# Mutating a minibinder against a molybdopterin-binding domain protein

The target is an oxidoreductase molybdopterin-binding domain-containing protein from Pseudomonadota.

Target sequence: MSLALSRRLAALSLAVAALSAMAAPPSETLQVAGAVRAPLALGVADLRSFPPEQIASVTLPRRVDGREAASTVRGVRLSAVLERAGIAATGHHDWKSLVVLASATDGYRVSFSWPELVNTPVGAGVLVVFERDGQPLDDGEGAIALVSAQDLRTGPRHVRWLDRIELRQP

Starting minibinder: SFPGISEEEAEEIMDALERIIRFAPRLLRLIARGVPGAREVFDRLARIARRANGVLLGEEDPDFNREMMEELRRMIRREIRRNA

All structures and changes in binding here are computational predictions, unconfirmed by measurement.

## 1. Glu11Gln, Asn53Thr and Asp63Gln

Binder Glu11, in helix 1, forms a salt bridge with target Arg8, as does Asp63, in helix 3, with target Arg153. Asn53, in helix 2, hydrogen-bonds to target Ser13 and touches Val16. Mutating all three is predicted to be neutral, so the starting sequence remains the working design.

Gln11 rests against target Leu5, Thr53 touches target Ser13 without the hydrogen bond, and Gln63 only grazes target Arg153. The lost polar bonds apparently add little, perhaps because water competes well for them.

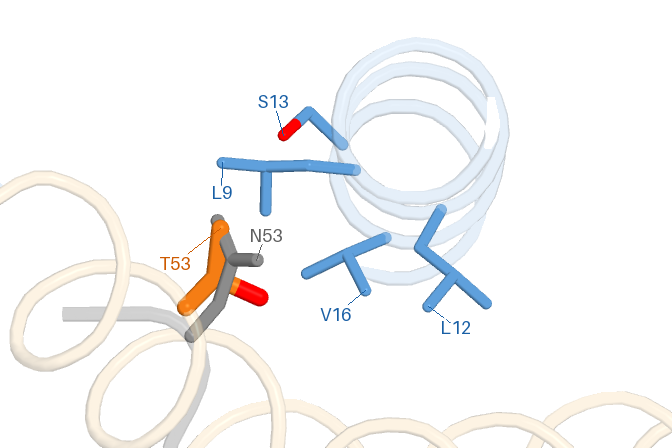
Asn53Thr, with the old side chain in gray, the new one in orange, and target Leu9, Leu12, Ser13 and Val16 in blue. The close-ups each come from a single predicted structure, whose polar contacts are dashed; the description keeps to bonds found in a majority of the models.

## 2. Ala46Gly

Ala46, in binder helix 2, sets its methyl group against target Leu19. With glycine here, the modelled interaction gets weaker, and alanine stays.

Gly46 hardly reaches target Leu19, Ser20 or Ala23, and binder Arg44 loses contact with target Asp106. Glycine probably costs both hydrophobic contact and helix stability.

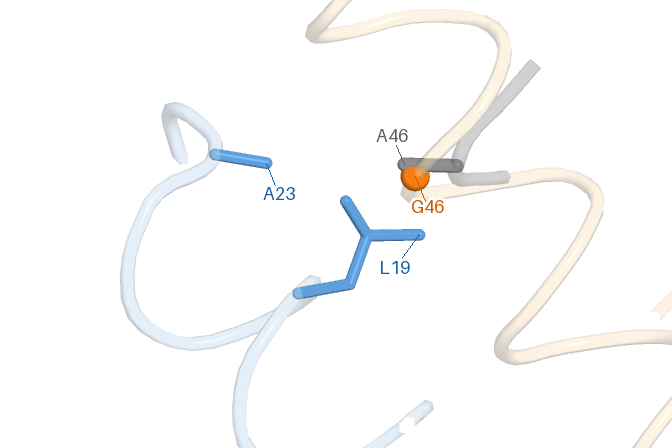
Ala46Gly beside target Leu19 and Ala23.

## 3. Glu60Tyr

Glu60, in the loop between binder helices 2 and 3, makes a salt bridge with target Arg160 and a backbone hydrogen bond to target Arg63. Tyrosine is predicted to be beneficial, and this candidate becomes the working design.

Tyr60 gives up both bonds but lies against target Arg160, and an aromatic ring can be a good partner for arginine's flat guanidinium group. Nearby changes may also help: binder Glu59 is no longer close to the like-charged target Asp65, Pro62 meets target Arg63, and Phe64 trades target Tyr108 for Arg153.

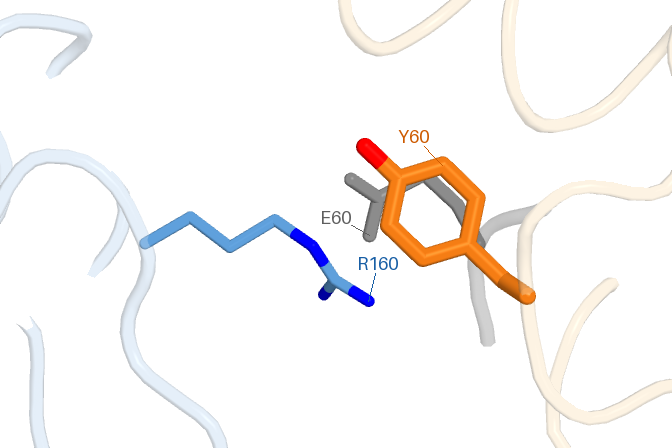
Glu60Tyr next to target Arg160.

## 4. Arg51Glu

Arg51, in binder helix 2, forms a salt bridge with target Asp106 and touches Tyr108 and Trp161, while sitting near the target's positive Arg160. The charge reversal is predicted to be strongly deleterious and is dropped.

Glu51 keeps only a glancing contact with target Tyr108, and binder Arg50 loses its hydrogen bond to the backbone of target Asp139. Any relief from repulsion seems far outweighed by losing the salt bridge and the aromatic contacts.

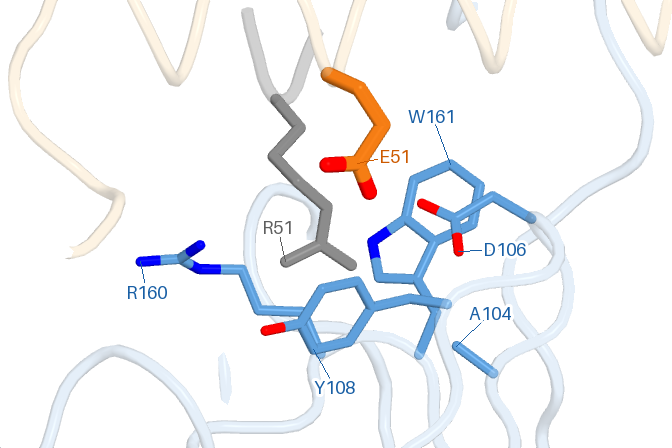
Arg51Glu among target Ala104, Asp106, Tyr108, Arg160 and Trp161.

## 5. Leu17Trp

Binder Leu17, in helix 1, contacts Leu12 on the target's N-terminal helix. The tryptophan candidate is expected to be a much weaker binder, so leucine is retained.

Trp17 reaches both target Leu12 and Val16, but binder Met14 loses target Leu5 and binder Ala49 loses target Val16. The bulky indole probably disturbs the fit between the helices, gaining contact at its neighbors' expense.

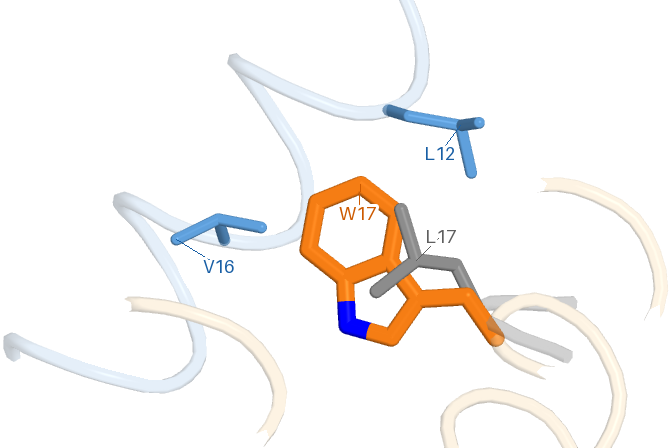
Leu17Trp with target Leu12 and Val16.

## 6. Phe42Trp, Ile48Tyr and Gly58Asn

In binder helix 2, Phe42 nestles against target Leu19, Met22 and Ala23, while Ile48 just brushes target Asp106. Gly58, in the binder loop, has marginal contact with target Arg63 and Gly66. This candidate is far inferior by the score and is discarded.

The binder cannot be placed reliably on the target, so there are no new contacts to interpret. Tryptophan may crowd the hydrophobic patch, or the loop may need glycine's flexibility, but the effects cannot be separated here.

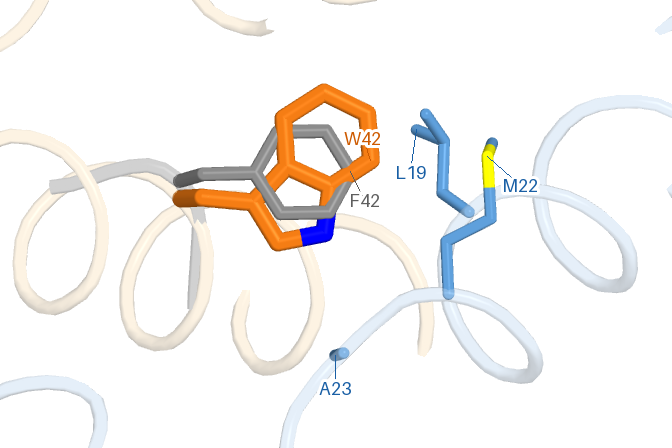
Phe42Trp, laid onto the earlier design's pose, with target Leu19, Met22 and Ala23.

## 7. Glu11Asp

In the working design, binder Glu11 leans on target Leu5. Shortening it to aspartate is predicted to be neutral, and the mutation is not carried forward.

Asp11 forms a salt bridge with target Arg8 instead. Together with the earlier glutamine, this suggests a tolerant position where either contact serves about equally well.

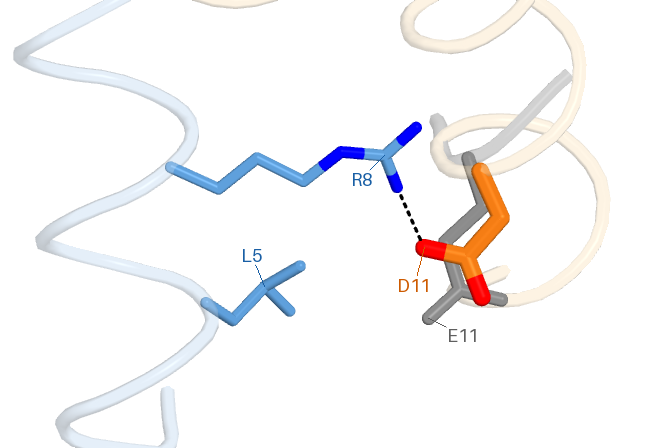
Glu11Asp near target Leu5 and Arg8.

## 8. Ile48Tyr

Binder Ile48, which scarcely reaches target Asp106, now changes to tyrosine alone. The modelled interaction gets weaker, and isoleucine stays.

Tyr48 makes fuller contact with target Asp106, but binder Arg50 loses its hydrogen bond to the target Asp139 backbone and its contact with Trp161. The ring may be displacing useful interactions. The loss is smaller than in candidate 6, suggesting that the other mutations there added to the damage.

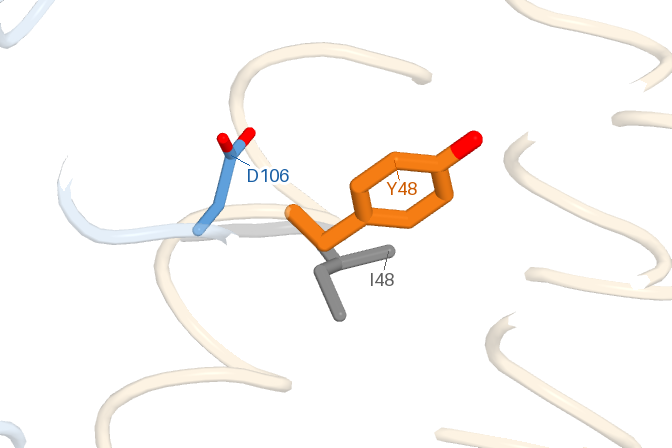
Ile48Tyr beside target Asp106.

## 9. Phe42Thr, Ala49Leu and Leu56Ser

These helix 2 residues line up along the target's N-terminal helix: Phe42 against target Leu19, Met22 and Ala23, Ala49 against target Val16, and Leu56 against target Leu9. The combination is predicted to be highly deleterious and is set aside.

No dependable model of the complex emerges. Two large hydrophobic side chains become small and polar while a small one grows, which plausibly spoils the match between the surfaces. No single mutation can be blamed.

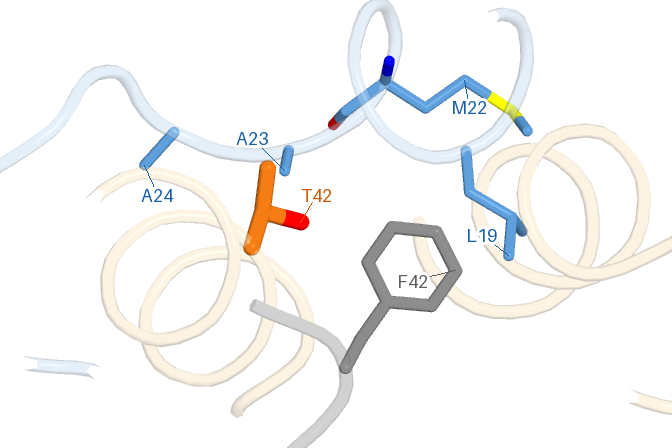
Phe42Thr, superimposed on the earlier design's pose, with target Leu19, Met22, Ala23 and Ala24.

## 10. Arg39Ile, Arg51Glu and Arg78Tyr

Binder Arg39, in helix 2, hydrogen-bonds to the backbone of target Met22, and Arg51 engages target Asp106, Tyr108 and Trp161. Arg78, in helix 3, has no consistent partner on the target. This candidate is expected to be a far weaker binder and is rejected.

Its placement on the target is uncertain. Arg51Glu alone already causes a large predicted loss and could account for this one, so little can be learned about the other two mutations.

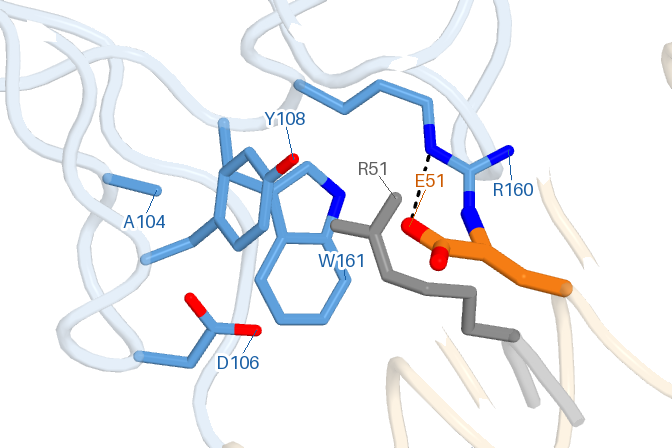
Arg51Glu with target Ala104, Asp106, Tyr108, Arg160 and Trp161.

## 11. Leu17Gln, Leu56Ile and Met75Arg

Binder Leu17 touches target Leu12, Leu56 touches target Leu9, and Met75, in helix 3, touches target Gly107. The candidate is about level by the score, leaving the working design unchanged.

Gln17 only skims target Leu12 and Val16, while Ile56 preserves the contact with target Leu9. Arg75 hydrogen-bonds to the backbone of target Gly107 and lies against Tyr108. A gain there may offset a loss at position 17, or each change may matter little.

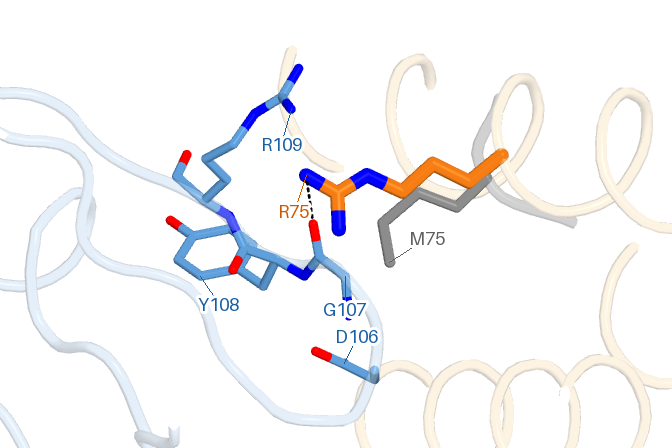
Met75Arg alongside target Asp106, Gly107, Tyr108 and Arg109.

## 12. Tyr60Arg

Tyr60, in the binder loop, rests on target Arg160. Arginine at this position is predicted to be deleterious, so tyrosine is kept.

Arg60 leaves that partner and makes only faint contact with target Arg63, which binder Pro62 no longer touches. A positive side chain probably fits poorly near these target arginines, where a neutral ring faces no charge repulsion.

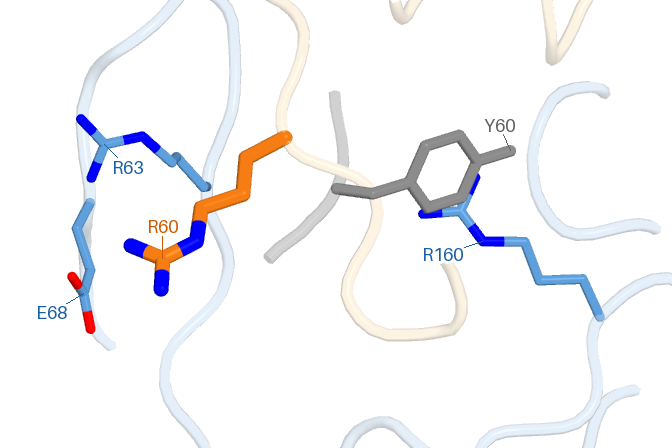
Tyr60Arg with target Arg63, Glu68 and Arg160.

## 13. Glu18Pro, Arg50Tyr and Leu56Ile

Binder Glu18, in helix 1, forms a salt bridge with target Arg8 and touches Leu12. In helix 2, Arg50 bonds to both the side chain and backbone of target Asp139 and touches Trp161, while Leu56 meets target Leu9. The modelled interaction gets much weaker, and none of the mutations is kept.

The prediction does not settle on a trustworthy arrangement. Proline is a natural suspect because it interrupts a helix's backbone hydrogen bonds, though Tyr50 could contribute. Leu56Ile is less suspect, having appeared in a neutral candidate.

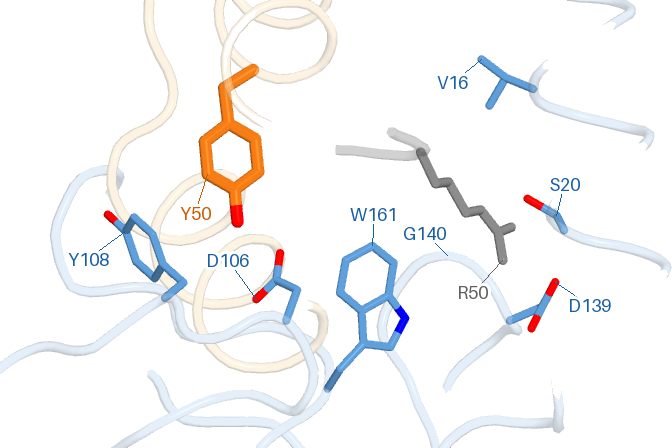
Arg50Tyr, overlaid on the earlier design's pose, with target Val16, Ser20, Asp106, Tyr108, Asp139, Gly140 and Trp161.

## 14. Leu57Arg

Leu57, at the end of binder helix 2, contacts target Leu9. The mutation is predicted to be neutral and is not adopted.

Arg57 just grazes target Ser13. Binder Ala49 loses target Val16, while binder Arg51 gains contact with target Asp106. The leucine seems dispensable, perhaps because a long polar replacement at the helix end can turn toward solvent.

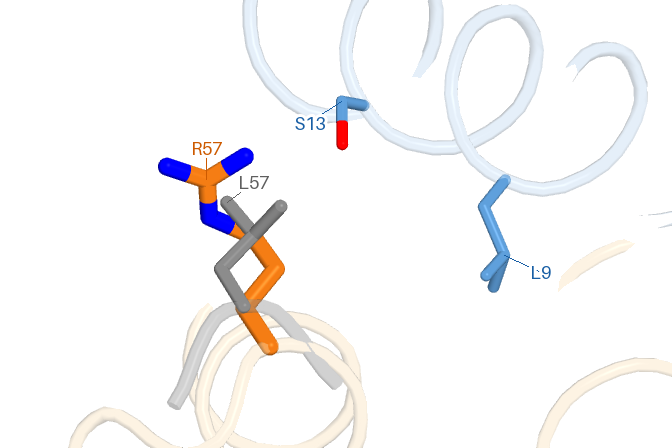
Leu57Arg near target Leu9 and Ser13.

## 15. Arg51Leu

Leucine replaces binder Arg51, which pairs with target Asp106 and lies against Tyr108 and Trp161. This candidate is inferior by the score, and arginine remains.

Leu51 finds no lasting contact with the target, and binder Phe64 loses target Arg153 and Pro156. A hydrophobic side chain apparently cannot substitute for arginine's reach and charge.

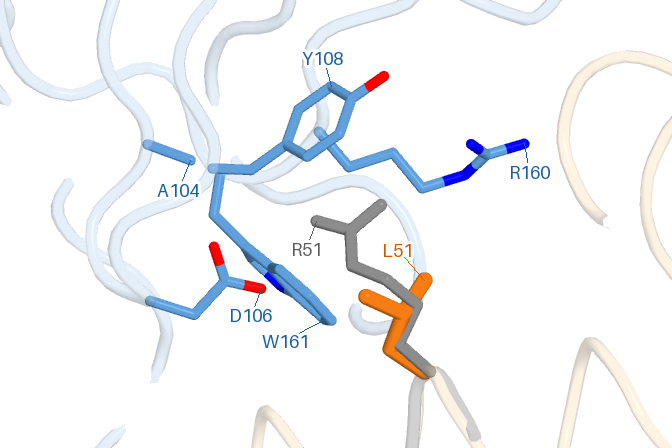
Arg51Leu among target Ala104, Asp106, Tyr108, Arg160 and Trp161.

## 16. Arg51Ala

Binder Arg51, the partner of target Asp106, Tyr108 and Trp161, now becomes alanine. The result is expected to be a weaker binder and is not retained.

Ala51 still touches target Trp161, but the salt bridge is gone, and binder Arg47 also loses target Asp106. The series fits an electrostatic explanation: removing the positive charge near this aspartate hurts, and reversing it hurts more.

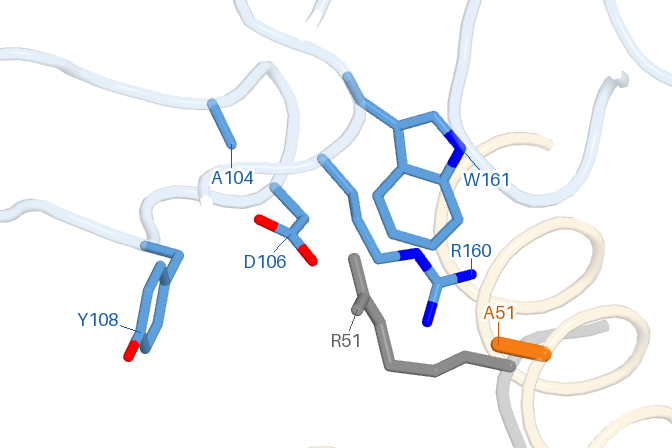
Arg51Ala with target Ala104, Asp106, Tyr108, Arg160 and Trp161.

## 17. Arg39Lys, Asp43Asn and Arg47Asp

All three helix 2 residues hydrogen-bond to the target's backbone, Arg39 at target Met22, and Asp43 and Arg47 at target Ala24. Arg47 also touches target Pro26 and Asp106. The set is predicted to be strongly deleterious and is dropped.

Lys39 has no stable contact, whereas Asn43 keeps the bond to target Ala24. Asp47 hydrogen-bonds to target Thr105 but brings a negative charge close to target Asp106. That repulsion is a likely contributor, echoing Arg51Glu, although it is not tested alone.

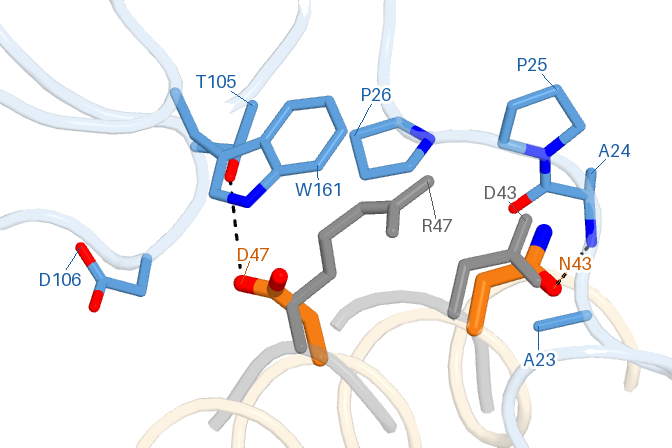
Arg47Asp and Asp43Asn with target Ala23, Ala24, Pro25, Pro26, Thr105, Asp106 and Trp161.

## 18. Arg50Gln, Asp61Pro and Phe64Asp

Binder Arg50 bonds to target Asp139 and touches Trp161. Asp61, in the loop, lightly brushes target Arg63, and Phe64, in helix 3, rests on target Arg153 and Pro156. This candidate is expected to be a stronger binder and becomes the working design.

Gln50 hydrogen-bonds to target Ser20 and still touches Trp161, while Pro61 settles against target Arg63. Asp64 forms a salt bridge with target Arg153 and a hydrogen bond to the Gly155 backbone. Binder Glu59 also gains a salt bridge with target Arg160, and Gly58 a backbone hydrogen bond to target Arg63. Better charge pairing and a stiffer loop are plausible reasons, but the credit belongs to the three mutations together.

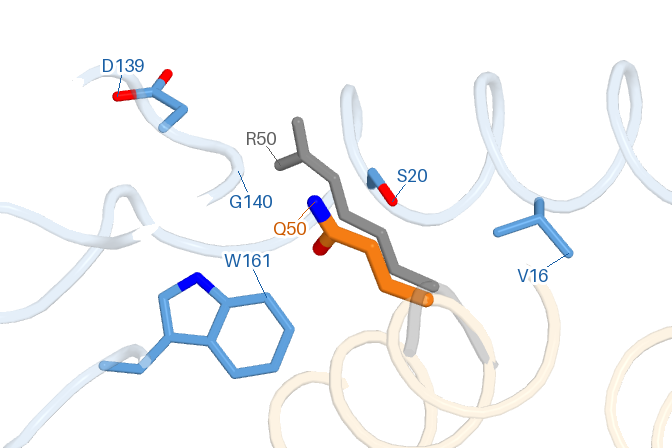
Arg50Gln with target Val16, Ser20, Asp139, Gly140 and Trp161.

## The final design and what the predictions favor

The best design overall is candidate 18, which carries Arg50Gln, Glu60Tyr, Asp61Pro and Phe64Asp. It is far superior to the starting design by the score, and its interface is predicted with confidence.

Final sequence: SFPGISEEEAEEIMDALERIIRFAPRLLRLIARGVPGAREVFDRLARIAQRANGVLLGEYPPDDNREMMEELRRMIRREIRRNA

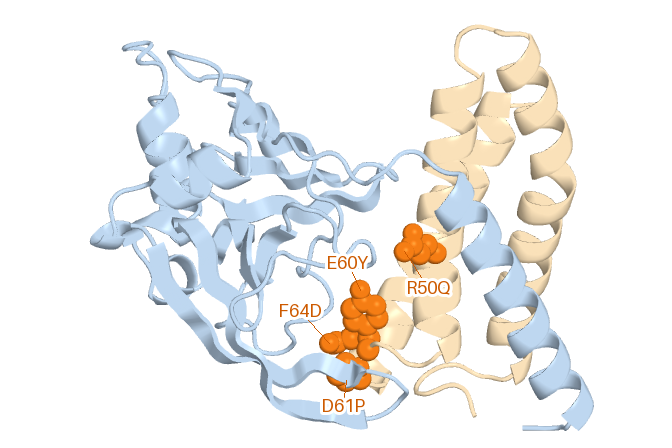
The whole final complex, with the target in pale blue, the binder in pale orange and the side chains that differ from the start as orange spheres.

Along the target's N-terminal helix, the predictions favor a closely fitted hydrophobic face, supplied here by binder Met14, Leu17, Phe42, Ala46, Ala49 and Leu56, with Asp15 and Glu18 pairing with target Arg8. Size appears to matter in both directions, since tryptophan at binder position 17 and glycine at 46 are each disfavored. Positions 11 and 57 are more forgiving.

Around target Asp106, they favor positive charge. Binder Arg51 has the clearest support, outperforming glutamate, leucine and alanine. The case for binder Arg47 rests on its contacts and a combined change.

Facing target Arg63, Arg153 and Arg160, they favor tyrosine at binder position 60 and, as a group, proline at 61 and aspartate at 64, accompanied by glutamine at 50 near target Ser20.

The predictions argue against acidic side chains near target Asp106, arginine at binder position 60, and bulky rings at 17 or 48, even when those rings add contact. Less directly, they also caution against proline within helix 1 and against reshaping several hydrophobic positions of helix 2 at once.